The target was an Hpt domain-containing protein from a Planctomycetaceae bacterium. The site lay across its helices, where a hydrophobic patch sat beside acidic and other polar side chains. The binder was a nanobody of 118 residues.

Target sequence: MSHERPSITPSMESSSRIINRQAALTRLGGSEQLFNDMVGFFREDAPQLSEAARQAVTDQDDAETRRTAHSLKGLAANIEASEVVRLAQQLEDLGRTGQLDEAPAVLHALNRAVADVMTACERSE

Starting nanobody: EVQLVESGGGLVQAGGSLRLSCAASGSIGVSEFMRWYRQAPGKQRELVASIYDDGLAIYVDSVKGRFTISRDNAENTLYLQMNSLKPEDTAVYYCWDLRNFGGVKSYWGQGTQVTVSS

Predicted structure:
């Protein structure tokens, strides 16, 4: 396993690390249709949520940083995109405590995690 | 069980405005986020706007600056204010609601017709 995180088969490990499909299906009552819908919703909304978060950090707006991070976290949780959830939680906490000097590094990592999910959501074939 | 009922559709001249409402009744659980969709004749249903439980709103490019999504949590109602309407906005508009009550389930409204004449 040279380029992917541990825990499952190599090909599923990469997909499972970015989006945990089985956990998401459990959360969604086993509904393949709802899961596919939520993946689509992430693709549709996440870019604007990420940009809103970036603007809030740039503006030093604590409340808006918290709010945009919270929404992105909720959206990611429904598809079990755990790295986005983790980083959005960190950004939400920085907004809650007014520690926005630390926010740019978290935001950068969050944007990369969102991009990874966007790539994973593409139908390549 | 949640029921979603849209209202406020109708016929309007290009450049006009309409306000759509979506009232949720029989509601259980917490609405995580809500959306407006529309479906024009012969086209796939498409997203118009999303609003999250904290009031954050997201729009598709074609309606940004013209439409405003909002929600009234006390009245359990979703709104879509549509200004500067164009013929290409003609569609059946549907509301959609994601509810969490230990499990997550989505609900669709029946739709309301919007027709914009040139």
């Amino acid at each position: 396993m040279s380029h992917e995180r541990p825990s499952i088969t190599p090909s599923m490990e990469s997909s499972s690390r970015i989006i945990n499909r089985q956990a998401a299906l459990t959360r969604l009552g086993g509904s393949e249709q709802l899961f596919n819908d939520m993946v689509g919703f992430f693709r549709e909304d996440a870019p604007q949520l990420s940009e809103a978060a970036r603007q809030a950090v740039t503006d030093q707006d604590d409340a808006e940083t918290r709010r945009t991070a919270h929404s992105l976290k909720g959206l990611a949780a429904n598809i079990e995109a755990s790295e986005v959830v983790r980083l959005a939680q960190q950004l939400e906490d920085l907004g809650r405590t007014g520690q926005l000097d630390e926010a740019p590094a978290v935001l950068h990592a969050l944007n990369r995690a969102v991009a990874d999910v966007m790539t994973a959501c593409e139908r390549s074939e | 069980e949640v029921q979603l009922v849209e209202s406020g559709g109708g016929l309007v001249q290009a450049g006009g405005s309409l306000r759509l409402s979506c009232a949720a009744s029989g509601s259980i659980g917490v609405s995580e986020f809500m959306r407006w969709y529309r479906q024009a004749p012969g086209k796939q249903r498409e997203l118009v706007a999303s609003i999250y439980d904290d009031g954050l709103a997201i729009y598709v490019d074609s309606v940004k600056g013209r439409f405003t999504i909002s929600r009234d949590n006390a009245e359990n109602t979703l709104y879509l204010q549509m200004n500067s309407l164009k013929p290409e906005d003609t569609a059946v508009y549907y509301c959609w609601d994601l509810r969490n009550f230990g499990g997550v389930k989505s609900y669709w409204g029946q739709g309301t017709q919007v027709t914009v004449s040139s």

Residues were numbered sequentially along each chain, not by an antibody scheme. All structures here were modeled, so every effect on binding is a prediction, not a measurement. Each variant carried one substitution in the nanobody and was compared with the baseline, the best design up to that point.

The first variant changed Arg35 to Ile in CDR1. The arginine had formed salt bridges with the target's Glu44 and Asp45, while lying against its Phe41 and hydrogen bonding to that residue's backbone. The variant was predicted to bind far worse. No reliable pose emerged, probably because isoleucine offered the acidic pair neither charge nor hydrogen bonds.

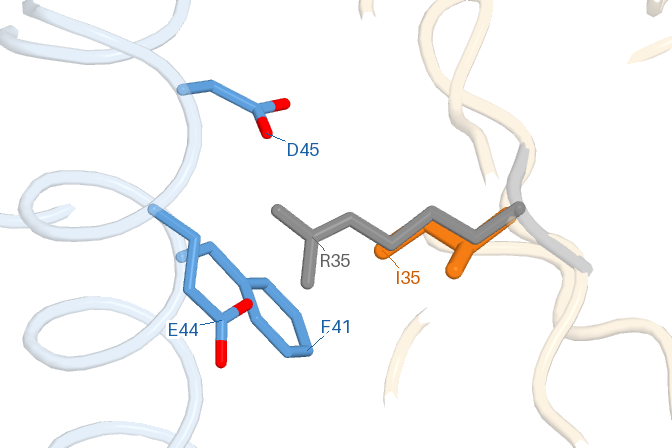
Arg35 to Ile, overlaid on the baseline pose near target Phe41, Glu44 and Asp45, with the old side chain gray, the new one orange and target residues blue. Only one of the repeated predictions is pictured each time, with dashes for its possible hydrogen bonds; the text goes by what most predictions agree on, which may be fewer bonds.

Next came Phe33 to Leu, also in CDR1, where the ring had rested on the target's Met38, Phe41 and Leu75. This substitution was predicted to diminish binding sharply, and the placement of the nanobody became uncertain. Leucine kept the hydrophobic character, so the size or flat shape of the ring likely mattered.

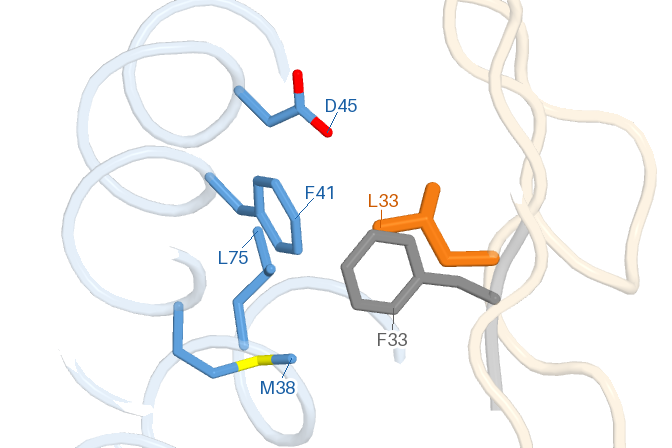
Phe33 to Leu, with target Met38, Phe41, Asp45 and Leu75.

Arg35 to His again replaced the partner of target Phe41, Glu44 and Asp45. In silico, it underperformed the baseline by a wide margin and gave no dependable pose. Histidine can donate hydrogen bonds, but it is shorter and mostly neutral. Like isoleucine, it presumably could not deliver a positive charge to the acids.

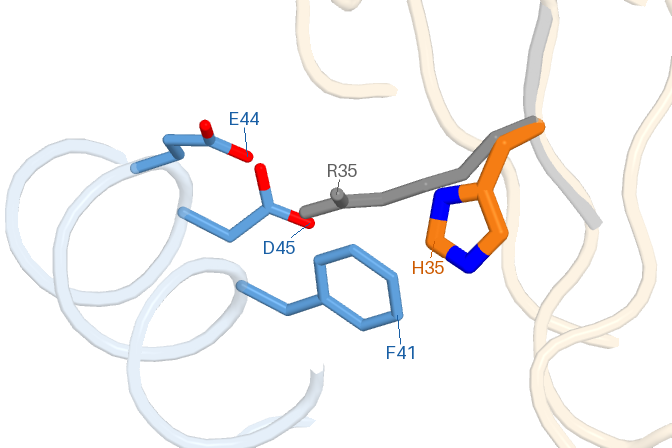
Arg35 to His, overlaid on the baseline pose near target Phe41, Glu44 and Asp45.

In CDR2, Gly55 to Ile added a side chain where glycine had only grazed the target's Arg67. Predicted binding stayed about level, and the baseline was kept. The isoleucine leaned on Arg67, and binder Val104 reached target Leu34. However, the binder lost Asp54's backbone hydrogen bond to Arg67, Phe33's contact with Met38 and Tyr37's with Phe41. Gains and losses may have canceled.

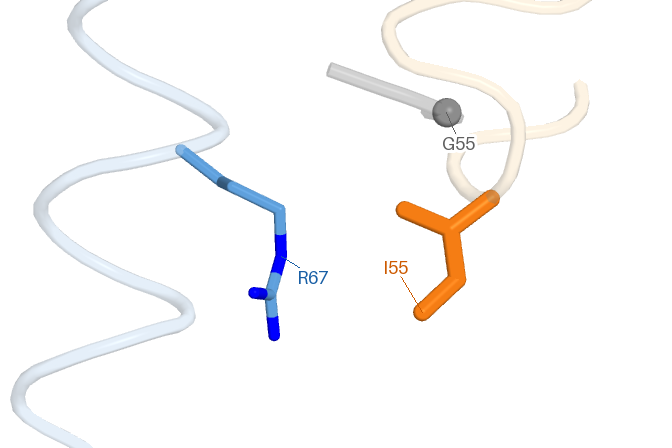
Gly55 to Ile, with target Arg67.

Lys105 to Met altered a CDR3 residue that had just brushed target Leu34. The variant was predicted to bind worse, and it lacked a well-defined pose. So faint an original contact did not explain the drop.

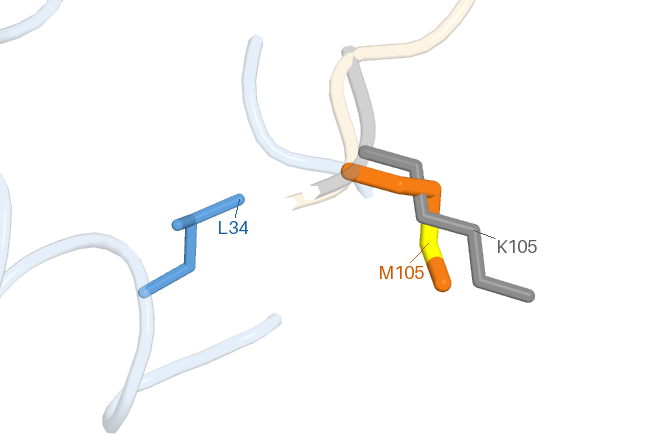
Lys105 to Met, with target Leu34.

Another variant took Asp54 to Trp in CDR2. The aspartate had hydrogen bonded to the target's Ser71 and lain against its Arg67, which it also held through a backbone hydrogen bond. Binding was predicted to be much diminished, with no convincing arrangement of the complex. The bulky indole probably crowded this polar spot and could not accept a hydrogen bond as the carboxylate could.

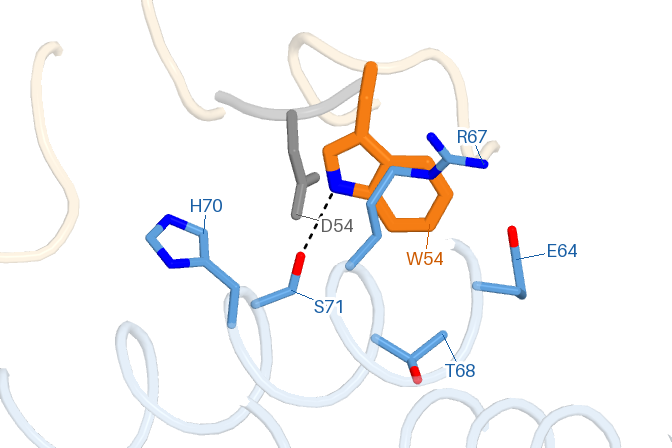
Asp54 to Trp, with target Glu64, Arg67, Thr68, His70 and Ser71.

Nearby, Tyr52 to Lys replaced a ring that had covered target Asp45, Leu49 and Ser71 and hydrogen bonded to Asp45. This variant underperformed badly in silico and found no trustworthy pose. Lysine might in principle pair with Asp45, but its thin, flexible chain was likely a poor stand-in for the aromatic surface.

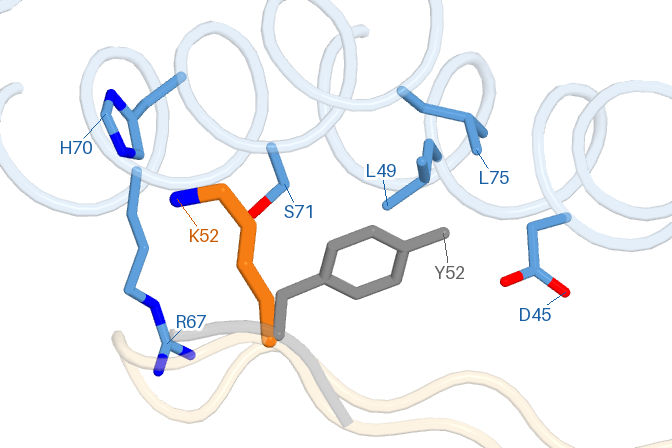
Tyr52 to Lys, overlaid on the baseline pose near target Asp45, Leu49, Arg67, His70, Ser71 and Leu75.

Phe33 to Lys revisited the ring seated on target Met38, Phe41 and Leu75. The prediction was for far worse binding, again without a settled pose. Burying a charge there would be costly, and together with the leucine result, this suggested a need for a broad nonpolar ring.

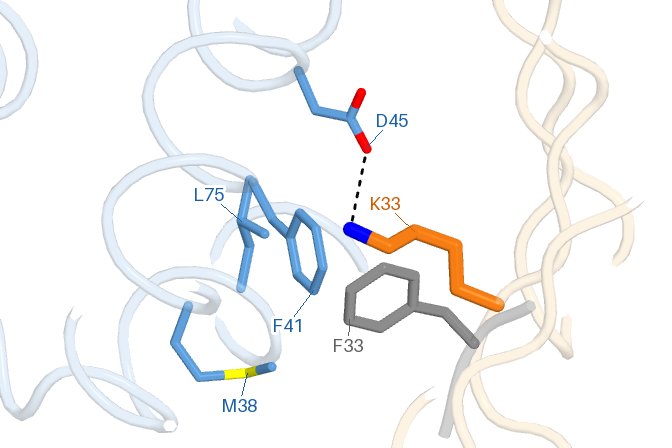
Phe33 to Lys, with target Met38, Phe41, Asp45 and Leu75.

In CDR3, Ser106 to Asn lengthened a side chain that had scarcely met target Leu34. It performed on a par with the baseline in silico and was not adopted. The asparagine did settle against Leu34, but a polar amide probably earned little from a hydrocarbon neighbor.

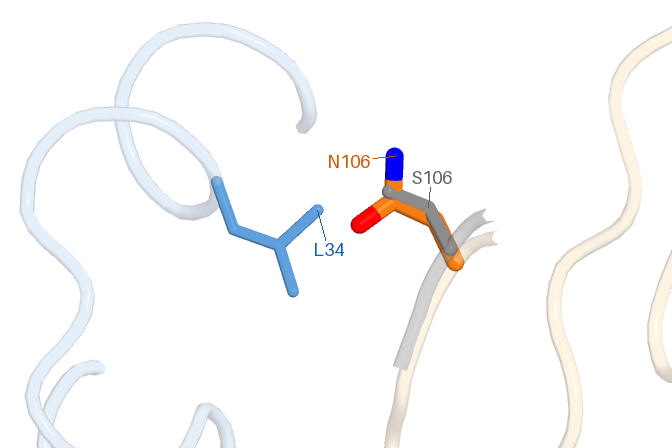
Ser106 to Asn, with target Leu34.

Tyr52 to Thr kept a hydroxyl at the position that had bonded to target Asp45 and contacted Leu49 and Ser71. It was predicted to diminish binding greatly, leaving the pose unresolved. Threonine was probably too short to reach Asp45 and, like lysine, lacked the ring to cover the surface around it.

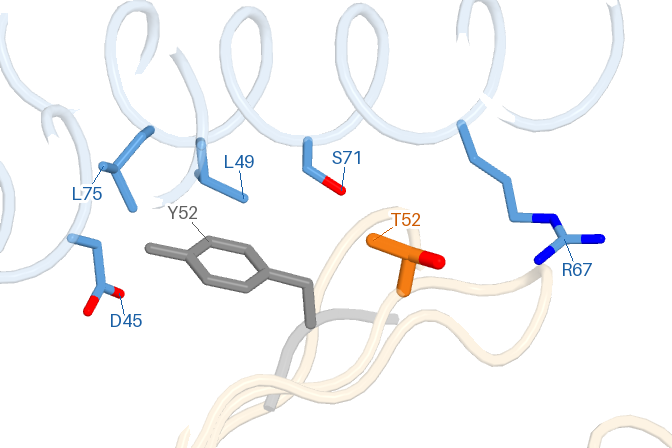
Tyr52 to Thr, with target Asp45, Leu49, Arg67, Ser71 and Leu75.

Back in CDR1, Glu32 to Gln neutralized a residue that had hydrogen bonded to the target's Asn78. The variant was predicted to bind better and became the baseline. The glutamine made only glancing contact with Asn78, so the contacts did not account for the gain. Shedding a negative charge near a partly acidic site may have helped.

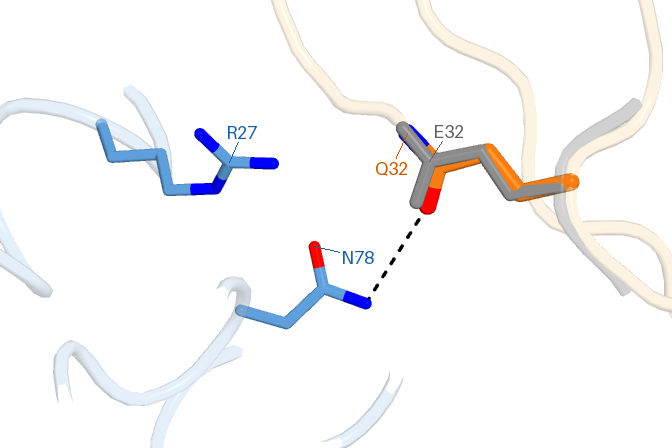
Glu32 to Gln, with target Arg27 and Asn78.

On that background, Leu56 to Val shortened a CDR2 side chain that had sat against target Leu49 and Thr68. It outperformed the baseline in silico and was carried forward along with Gln32. The valine kept Thr68 and traded Leu49 for Arg67, while binder Tyr52 regained its packing against target Asp45. A more compact residue may have let the loop sit more comfortably.

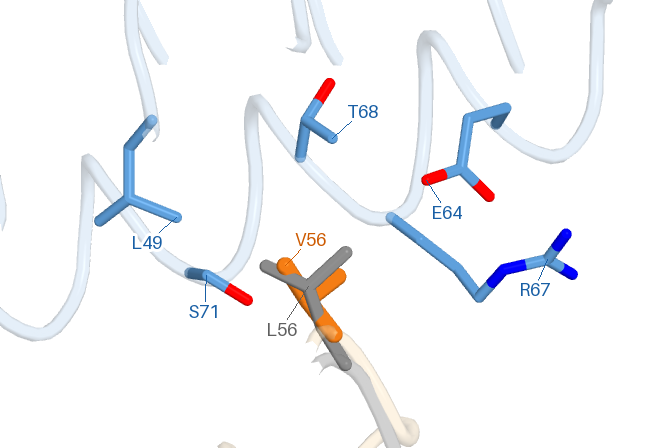
Leu56 to Val, with target Leu49, Glu64, Arg67, Thr68 and Ser71.

Further along CDR2, Ile58 to Tyr replaced a residue nestled against the target's Gln48 and Leu49. Far worse binding was predicted, and no credible pose was found. The long, rigid ring likely did not fit the space that a branched aliphatic side chain had filled.

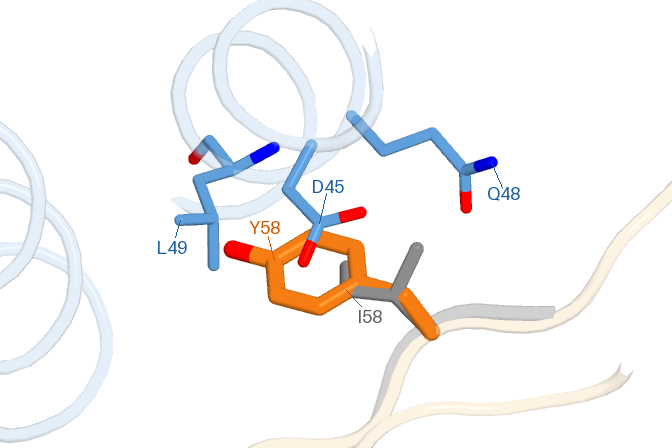
Ile58 to Tyr, overlaid on the baseline pose near target Asp45, Gln48 and Leu49.

Lys105 to Thr changed a residue that, in this baseline, had no persistent contact with the target. Predicted binding was essentially unchanged, so the lysine stayed. Threonine also remained clear of the target. The positive charge therefore seemed dispensable, and the earlier methionine result was still unexplained.

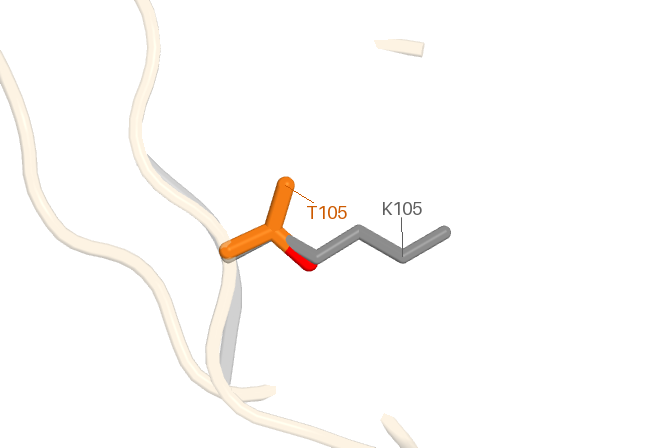
Lys105 to Thr, with no target residue close enough to be drawn.

Ser106 to Ile returned to the serine at the fringe of target Leu34. This substitution was predicted to boost binding, and it joined Gln32 and Val56 in the baseline. The isoleucine pressed against both Leu34 and Phe41. Binder Leu98 also picked up target Phe41, Val104 picked up Met38, and Gln32 hydrogen bonded to the backbone of target Gly74. Since asparagine had reached Leu34 without benefit, the gain plausibly came from extending nonpolar coverage of the patch.

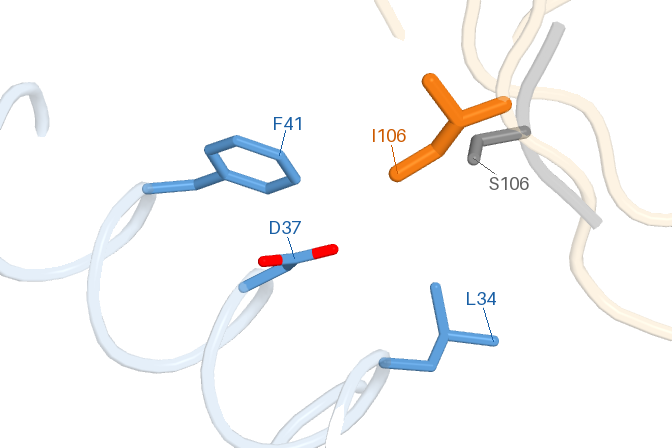
Ser106 to Ile, with target Leu34, Asp37 and Phe41.

In CDR2, Ser50 to Lys put a positive charge where serine had hydrogen bonded to target Asp45. The variant was predicted to bind much worse. The lysine did form salt bridges with Glu44 and Asp45, and binder Tyr52 reached target Leu75. But binder Arg35 lost its salt bridge to Asp45, Leu47 came off Glu44, and Phe33 came off Leu75. The lysine apparently competed for acids that the arginine already served and disturbed the surrounding packing.

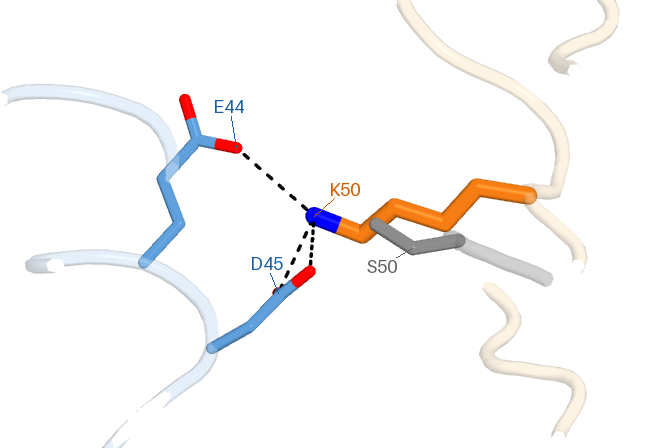
Ser50 to Lys, with target Glu44 and Asp45.

Leu98 to Tyr enlarged a CDR3 residue that had lain across target Met38 and Phe41. It underperformed in silico, so the leucine was retained. The tyrosine kept Met38 and hydrogen bonded to target Asn78, but it left Phe41, and binder Phe33 lost target Leu75. The new polar contact probably did not repay the lost hydrophobic ones.

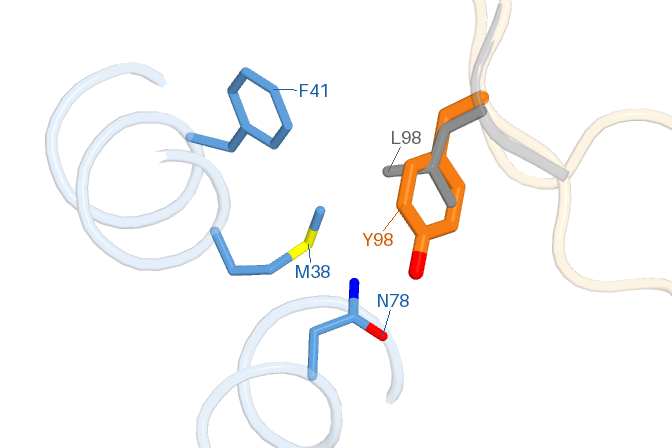
Leu98 to Tyr, with target Met38, Phe41 and Asn78.

The best design overall combined Glu32 to Gln, Leu56 to Val and Ser106 to Ile. It was predicted to bind far better than the starting nanobody, and its interface was modeled with confidence.

Final nanobody: EVQLVESGGGLVQAGGSLRLSCAASGSIGVSQFMRWYRQAPGKQRELVASIYDDGVAIYVDSVKGRFTISRDNAENTLYLQMNSLKPEDTAVYYCWDLRNFGGVKIYWGQGTQVTVSS

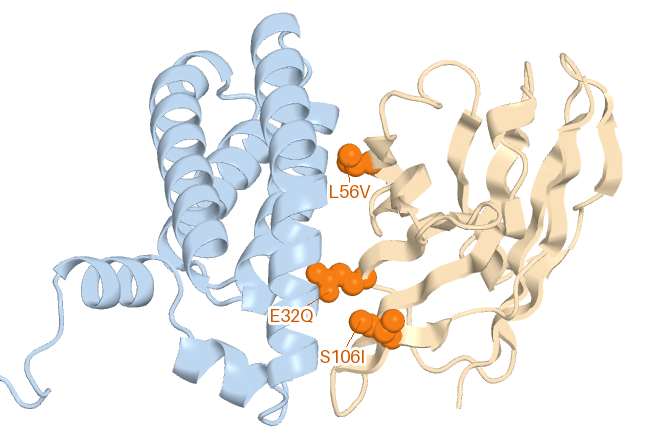
The whole final complex, with the target pale blue, the binder pale orange and the side chains that differ from the start as orange spheres.

Taken together, the predictions favored close nonpolar coverage of the target's Leu34, Met38, Phe41 and Leu75. On the binder, that meant an aromatic ring at position 33 and aliphatic side chains at 98 and 106, supported by Trp96 and Val104, which were not varied. The target's Glu44 and Asp45 were best met by arginine at 35, with a small serine at 50 and tyrosine at 52 hydrogen bonding to Asp45.

Around that core, the models preferred aspartate at binder position 54 facing target Arg67 and Ser71, a compact valine at 56, isoleucine at 58 against target Gln48 and Leu49, and neutral glutamine at 32 near target Gly74 and Asn78. They argued against giving up Arg35 or the rings at 33 and 52, introducing large aromatics at 54, 58 or 98, adding a competing positive charge at 50, and placing methionine at 105. A new contact was of little predicted value when it displaced those already holding the interface together.